Client: A tyrosine on one of the target's helices stands out at this site, flanked by aliphatic side chains and charged ones. The target is a nucleotide-binding protein from Eubacteriales, possibly a single domain of it, and the binder is a nanobody.

Target: MNSAIIPASAKKETRDIFIVHGHDEAMKLDVARTIEKLGYNSVILHEQPDKGRNVLVKLIEESDNCGFAIVLLSPDDYGYPVNADDSNRKTRARQNVVLELGYFMGKLRPDRVVVLYKDASDFEIPSDFVGTLYKKYDESGSWKLEVARELKAAGFSVDANKLIE

Starting nanobody: QVQLVESGGGLVQAGGSLRLSCTASGYTGDFFIMAWYRQAPGKERELVAAIVGEELTAYADSVKGRFTISRDNTKNTVSLQMDSLKPEDTAVYYCNAGGWNDALRGYETFWGQGTQVTVSS

Predicted complex (target, then binder):
Amino acid sequence: MNSAIIPASAKKETRDIFIVHGHDEAMKLDVARTIEKLGYNSVILHEQPDKGRNVLVKLIEESDNCGFAIVLLSPDDYGYPVNADDSNRKTRARQNVVLELGYFMGKLRPDRVVVLYKDASDFEIPSDFVGTLYKKYDESGSWKLEVARELKAAGFSVDANKLIE
Amino acid sequence: QVQLVESGGGLVQAGGSLRLSCTASGYTGDFFIMAWYRQAPGKERELVAAIVGEELTAYADSVKGRFTISRDNTKNTVSLQMDSLKPEDTAVYYCNAGGWNDALRGYETFWGQGTQVTVSS
């Protein structure tokens, strides 16, 4: 076998769309279903069965073939100040989403990454998230057409009529 | 054409040390990730250590505190210092590197052929 392997990931292996989900299962399923309606396989970062694994190790191992990433941000994923009433578990989970966003921004460039955020009365978008990457997730469903537009701009074949029907 | 060449493998007694090195040639950009994977007989290949960007490192739990990854961007070289080696570290170690290719509009990954590390008890 050759000492170098040069995958053509933009040709074949980029049809999968990676979903970095938070703790909102309904949001995750809605987004995954929408991606599948558009004809693409949604690849979801699963909870690792290996306790104590580094989040970055998991991310690197599971994202090898993804060509587009959708990062889900909900109130349960938001980080709190040091003296917040929340548990260390919630704080760690929110920091993991920020790390994952930075990773995909570096790996895939900004034009291959979309952030869907869900409004809540106490929800604050972390200051590290910048620019036009943010799309609001709500029951109006306008985010579906915005995601389709970003996929099309990134070179994916997209028929947005599948989202209206 | 991109080539990754590993060196530094071999046979070592438990408790000993080895230093793996991997040099990339034929790549004109900066790699986003340089990493070491390993595969033991009958097991799936697993990530051992990685450098993401210039300084963000990740280690498998089984090697934390014993292994240290480093890179030299001026030479496109990644190294893995392996201390306090154990028989369960016995595996073929593969160099891996990846980065964005603007012409392909996609992420490219490259693999070395691997170097054997054997740790005797």

How do they meet?

Consultant: The structures are computed and each effect is judged from the predicted interface, with nothing measured in a lab. Numbered sequentially along each chain, without an antibody scheme, your tyrosine is target Tyr103. The binder's Phe32 and Ile33 in CDR1 and Val52 in CDR2 gather around it. Framework Leu47 rests on target Val57, Ile60 and Glu61, while CDR3 faces target Lys107, Leu108, Arg109 and Arg112.

Client: Call the best design so far the parent. What happens with Y107H and F110E in CDR3?

Consultant: Binder Tyr107 lies against target Lys107, and Phe110 has no steady partner. The mutant is a far poorer predicted binder, with no reliable placement on the target. Both positions become more polar, which may weaken packing, but neither can be singled out.

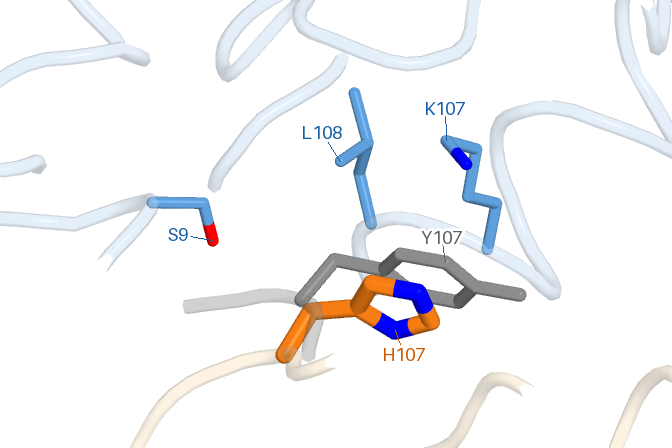
Y107H is overlaid on the parent's pose near target Ser9, Lys107 and Leu108, with the old side chain gray, the new one orange and target residues blue. In every panel, a dashed line is a polar contact in that particular model; some don't hold up in repeat predictions, and the text doesn't count them.

Client: And R105Y with F110M?

Consultant: In CDR3, Arg105 sits near the like charge of target Arg112, while Phe110 makes no lasting contact. This is a much poorer predicted binder, and its pose is uncertain. Removing an apparent repulsion is not enough in this pair, and the contacts don't explain the loss.

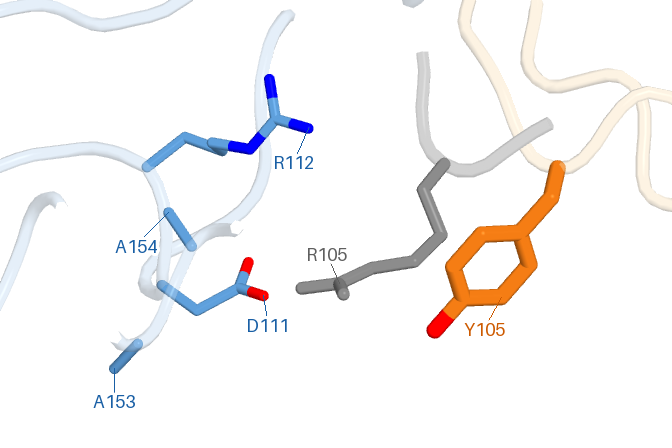
R105Y is overlaid on the parent's pose beside target Asp111, Arg112, Ala153 and Ala154.

Client: What about Y59R and W100S?

Consultant: Tyr59 in CDR2 grazes target Asn54 and Val57, and Trp100 in CDR3 covers target Leu108, Arg109 and Arg112. The pair gives a far poorer predicted binder that finds no dependable pose. Serine probably cannot cover the leucine and the arginine stems, though Y59R may contribute.

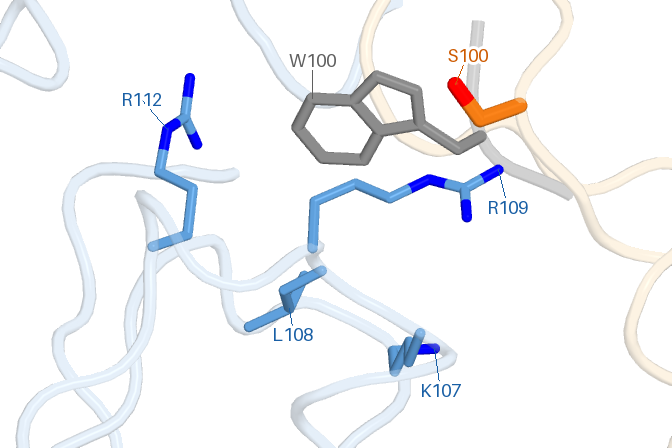
W100S is overlaid on the parent's pose by target Lys107, Leu108, Arg109 and Arg112.

Client: How do F32L and F110V fare?

Consultant: Binder Phe32 nestles against target Tyr103, Gly106 and Lys107, whereas Phe110 has no regular contact. The result is a much poorer predicted binder with no trustworthy placement. A glycine leaves the helix backbone exposed, which may suit a flat ring better than branched leucine.

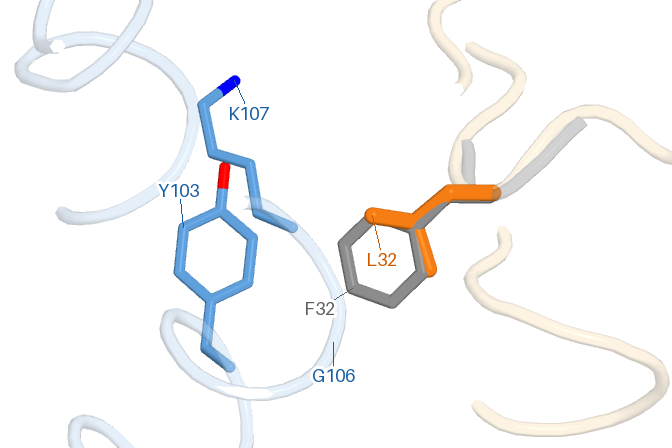
F32L is overlaid on the parent's pose against target Tyr103, Gly106 and Lys107.

Client: Suppose the substitutions are W100Y and T109I.

Consultant: Trp100 lies over target Leu108 and the two arginines, and Thr109, also in CDR3, brushes target Asp64. It is a far poorer predicted binder, too uncertainly placed to read contacts. Tyrosine's hydroxyl may be unwelcome there, or isoleucine may disturb the loop.

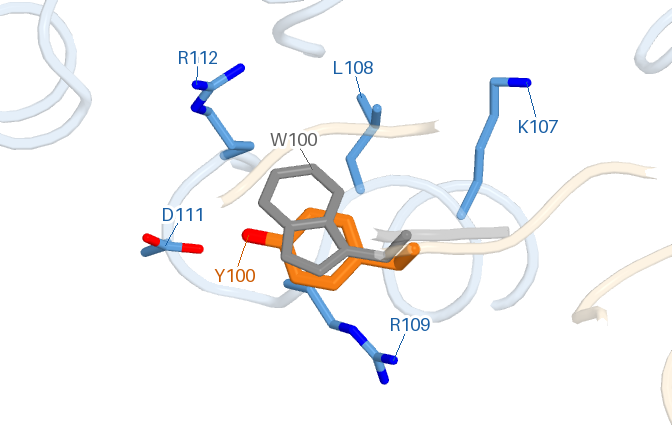
W100Y is overlaid on the parent's pose near target Lys107, Leu108, Arg109, Asp111 and Arg112.

Client: What of F32T with L104V?

Consultant: Phe32 sits on the target's Tyr103 helix, and Leu104 in CDR3 holds no steady contact. This mutant is also a far poorer predicted binder, without a settled pose. Threonine is plausibly too short and polar to replace the ring.

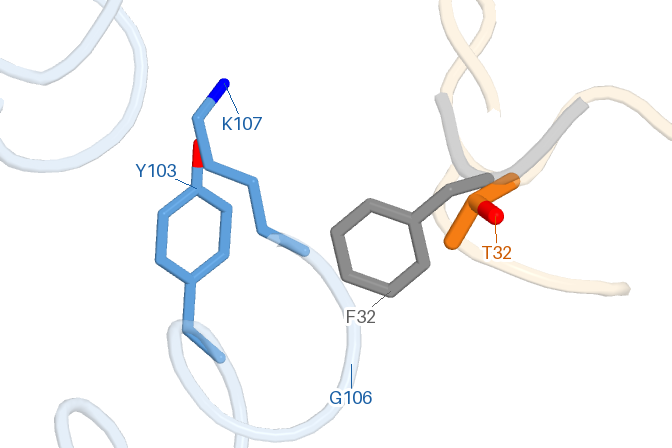
F32T is overlaid on the parent's pose at target Tyr103, Gly106 and Lys107.

Client: And L104V with T109D?

Consultant: Binder Leu104 has no consistent partner, and Thr109 only skims target Asp64. Even so, a much poorer predicted binder results, and its placement is unresolved. The new aspartate might repel Asp64, or valine might reshape CDR3.

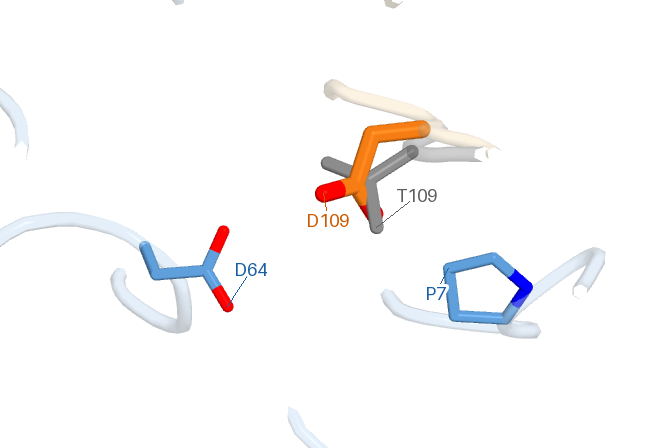
T109D is overlaid on the parent's pose near target Pro7 and Asp64.

Client: What do I33K and G106R do?

Consultant: Binder Ile33 touches target Tyr103, and the binder's Gly106 in CDR3 has no stable contact. The mutant is a better predicted binder and becomes the parent. In a shifted pose, Lys33 forms a salt bridge with target Asp64 and Arg106 with target Glu13, while binder Val52 leaves target Leu56. Pairing with these acids probably helps, though the substitutions share the credit.

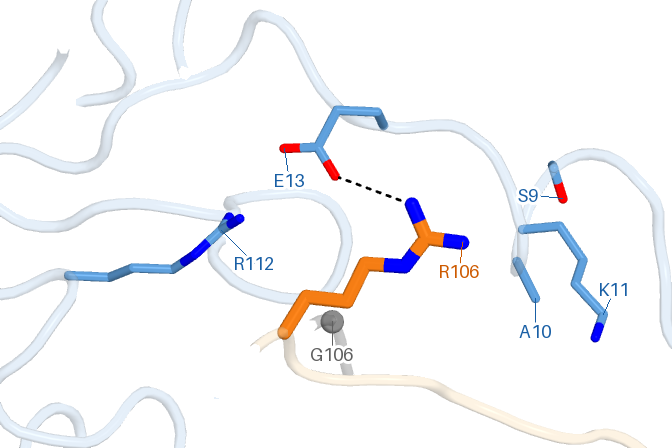
G106R is shown with target Ser9, Ala10, Lys11, Glu13 and Arg112.

Client: On that parent, how about A58E and Y107F?

Consultant: Ala58 in CDR2 meets target Leu56, and Tyr107 meets target Lys107. Together the changes make a poorer predicted binder. Both new residues keep those partners as the pose shifts, and binder Asp61 gains a hydrogen bond to target Asn54. The cost may come from a carboxylate beside leucine or from the missing hydroxyl.

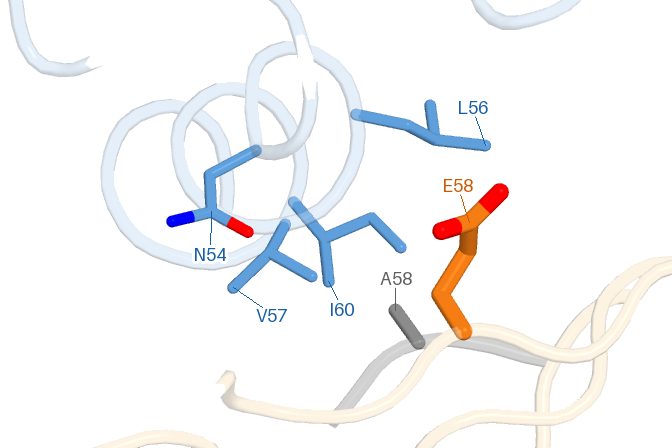
A58E is shown beside target Asn54, Leu56, Val57 and Ile60.

Client: What about L56W and W100M?

Consultant: The binder's Leu56, in CDR2, touches the target's own Leu56, and Trp100 covers target Leu108, Arg109 and Arg112. As a predicted binder this is about equal to the parent, which stays. Trp56 keeps its partner and adds target Leu99 and Tyr103, while Met100 loses only Arg112. A gain may offset a loss, or both positions may tolerate these large nonpolar residues.

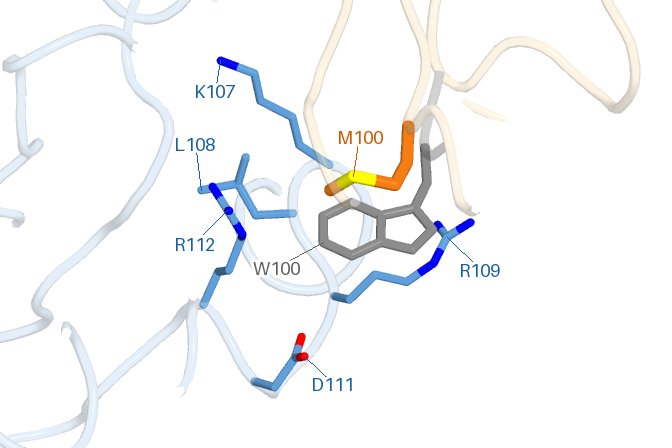
W100M is shown with target Lys107, Leu108, Arg109, Asp111 and Arg112.

Client: And Y107E with F110V?

Consultant: Binder Tyr107 leans on target Lys107, and Phe110 lacks a steady contact. The mutant is neither a better nor a poorer predicted binder and is not kept. Its pose is different, however. Glu107 lies against target Lys136, makes backbone-mediated hydrogen bonds with it and target Tyr117, and nears the like charge of target Glu146. Val110 stays unengaged. The tie therefore says little about glutamate in the parent's pose.

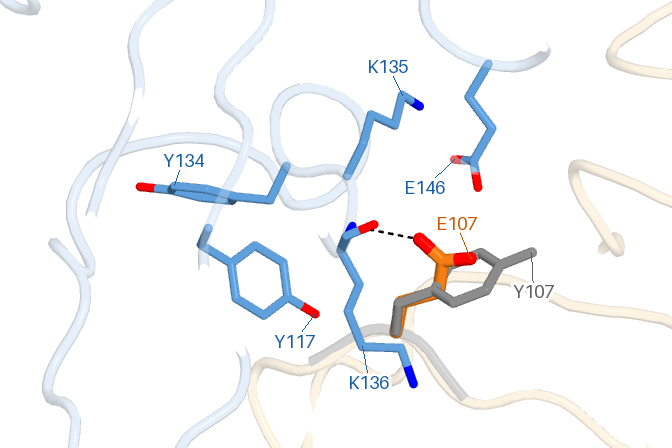
Y107E is shown near target Tyr117, Tyr134, Lys135, Lys136 and Glu146, with the parent overlaid on the new pose.

Client: How do V52Y and Y59G turn out?

Consultant: In CDR2, Val52 contacts target Tyr103, and Tyr59 grazes target Asn54 and Val57. They yield a far poorer predicted binder. Tyr52 reaches target Ile60 as well as Tyr103, Gly59 remains marginal, and binder Asp61 hydrogen-bonds to Asn54, but the two Leu56 residues part. The larger ring may wedge CDR2 away, or glycine may loosen it.

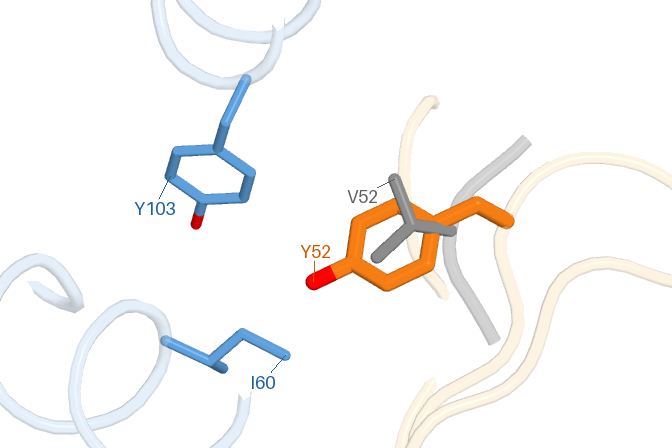
V52Y is shown against target Ile60 and Tyr103.

Client: What happens with L56I and R106P?

Consultant: Binder Leu56 rests on target Leu56, and Arg106 pairs with target Glu13. This one is a much poorer predicted binder. The pose shifts, Ile56 hardly reaches its partner, and Pro106 merely brushes target Arg112. Binder Trp100 loses Arg112, although Lys33 picks up target Ile60. Since glycine serves at 106 in the starting design, proline's rigidity or the weakened leucine contact may matter beyond the lost charge.

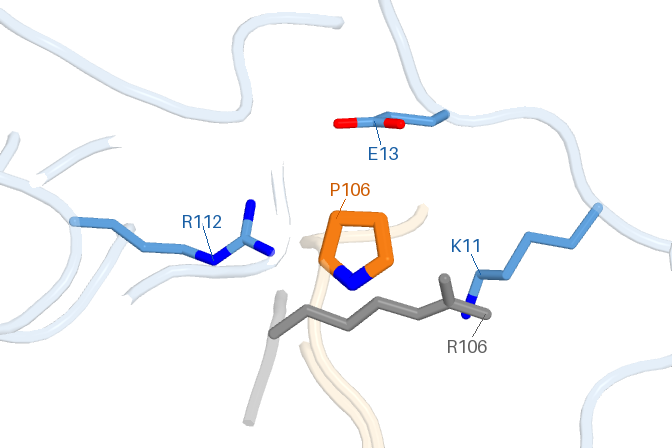
R106P is shown near target Lys11, Glu13 and Arg112.

Client: And F32I with Y107S?

Consultant: Both binder rings touch target Lys107, and Phe32 also covers target Tyr103 and Gly106. Replacing them gives a far poorer predicted binder with no reliable pose, probably because that helix loses so much aromatic cover.

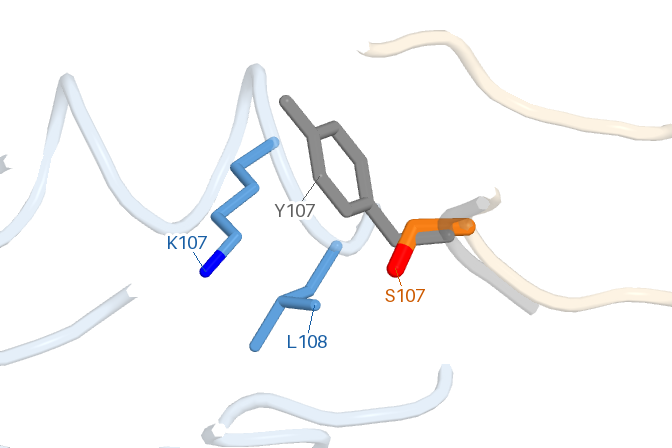
Y107S is overlaid on the parent's pose by target Lys107 and Leu108.

Client: What of R106G with T109V?

Consultant: Binder Arg106 bridges to target Glu13, and Thr109 has no steady contact in this parent. The mutant is a comparable predicted binder, so the parent stands. Gly106 loses the bridge, and Val109 settles against target Asp64. This suggests Lys33 supplies much of the earlier gain, unless valine is compensating.

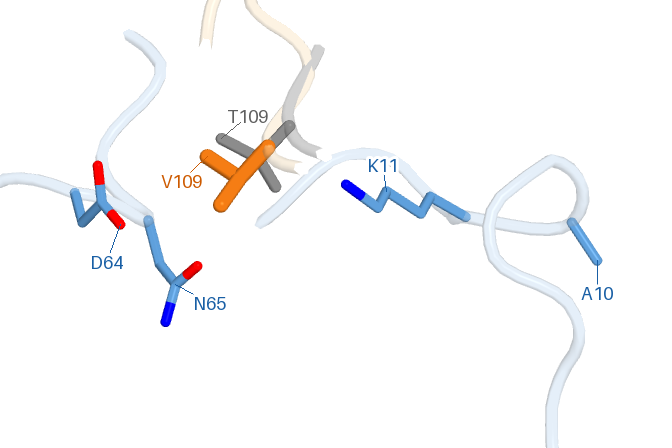
T109V is shown with target Ala10, Lys11, Asp64 and Asn65.

Client: How about F32S and Y59S?

Consultant: Phe32 covers target Tyr103, Gly106 and Lys107, while Tyr59 skims target Asn54 and Val57. The outcome is a far poorer predicted binder that cannot be placed with confidence. Serine presumably leaves the helix face bare, though losing Tyr59 may also count.

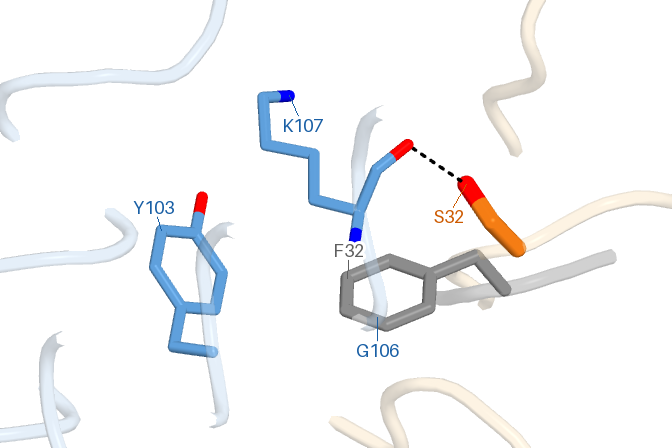
F32S is shown beside target Tyr103, Gly106 and Lys107.

Client: And F32M with Y59N?

Consultant: The same contacts are at stake, Phe32 on the target's Tyr103 helix and Tyr59 at the rim. Again it is a much poorer predicted binder. Both replacements keep the old partners, but the pose shifts. Binder Lys33 trades its Asp64 bridge for contact with target Ile60, Leu47 loses a backbone hydrogen bond to target Glu61, and Val52 regains target Leu56. Perhaps the original rings position the binder for those polar bonds.

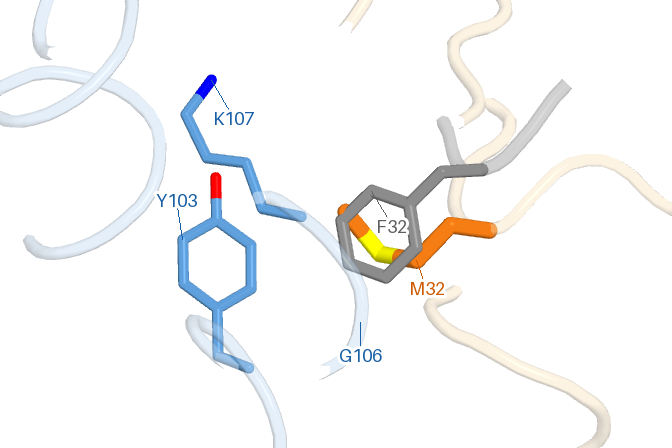
F32M is shown against target Tyr103, Gly106 and Lys107.

Client: What do W100F and E108Y give?

Consultant: In CDR3, Trp100 covers target Leu108, Arg109 and Arg112, and Glu108 just reaches target Lys11. This is a better predicted binder, and both substitutions are kept. Phe100 retains the same partners, while Tyr108 lies against target Ile6 and Lys12. The pose shifts, and binder Tyr107 forms a backbone-to-backbone hydrogen bond with target Glu13, although Arg106 approaches the like charges of target Arg15 and Arg112. A closer fit along the target's N-terminal loop is a likely reason, but neither substitution is isolated.

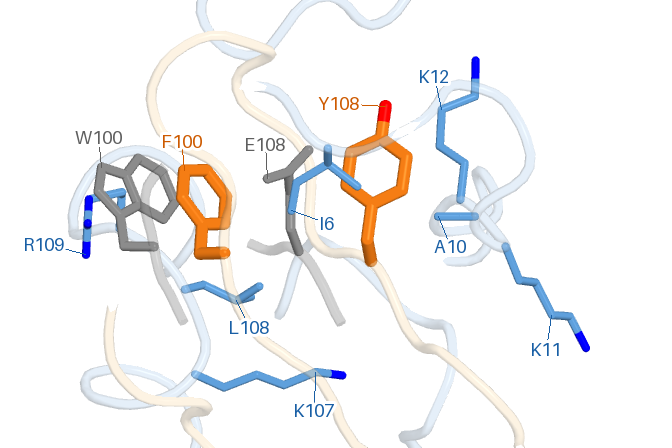
W100F and E108Y are shown with target Ile6, Ala10, Lys11, Lys12, Lys107, Leu108 and Arg109.

Client: Which design is best overall?

Consultant: That one, carrying I33K, W100F, G106R and E108Y. It is a far better predicted binder than the start, with a confidently modelled interface.

Its sequence: QVQLVESGGGLVQAGGSLRLSCTASGYTGDFFKMAWYRQAPGKERELVAAIVGEELTAYADSVKGRFTISRDNTKNTVSLQMDSLKPEDTAVYYCNAGGFNDALRRYYTFWGQGTQVTVSS

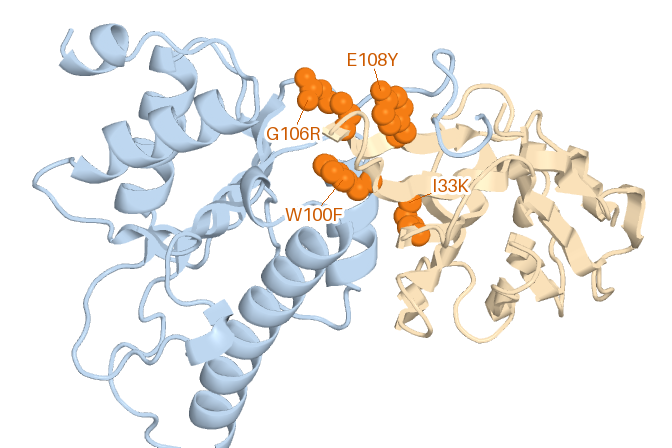
The whole final complex shows the target in pale blue and the binder in pale orange, with side chains that differ from the start as orange spheres.

Client: So what does this target want from a binder?

Consultant: The substitutions come in pairs, so single-position preferences are inferences. The predictions favor phenylalanine at binder position 32, over target Tyr103, Gly106 and Lys107, and lysine at 33 for target Asp64. They favor a large nonpolar residue at 100, with phenylalanine in the best design, and tyrosines at 107 and 108 along the target's N-terminal loop. Binder Leu47, Val52, Leu56 and Ala58 supply further nonpolar contact with the helices. Arginine at 106 pairs with target Glu13 but appears dispensable.

The predictions disfavor mutants that replace Phe32 or Tyr59, put serine or tyrosine at 100, enlarge 52 to tyrosine, add an acid at 58 or 109, or place proline at 106. They also favor caution with lightly engaged CDR3 residues, since changing 104 and 109 together is enough to unsettle the modelled complex.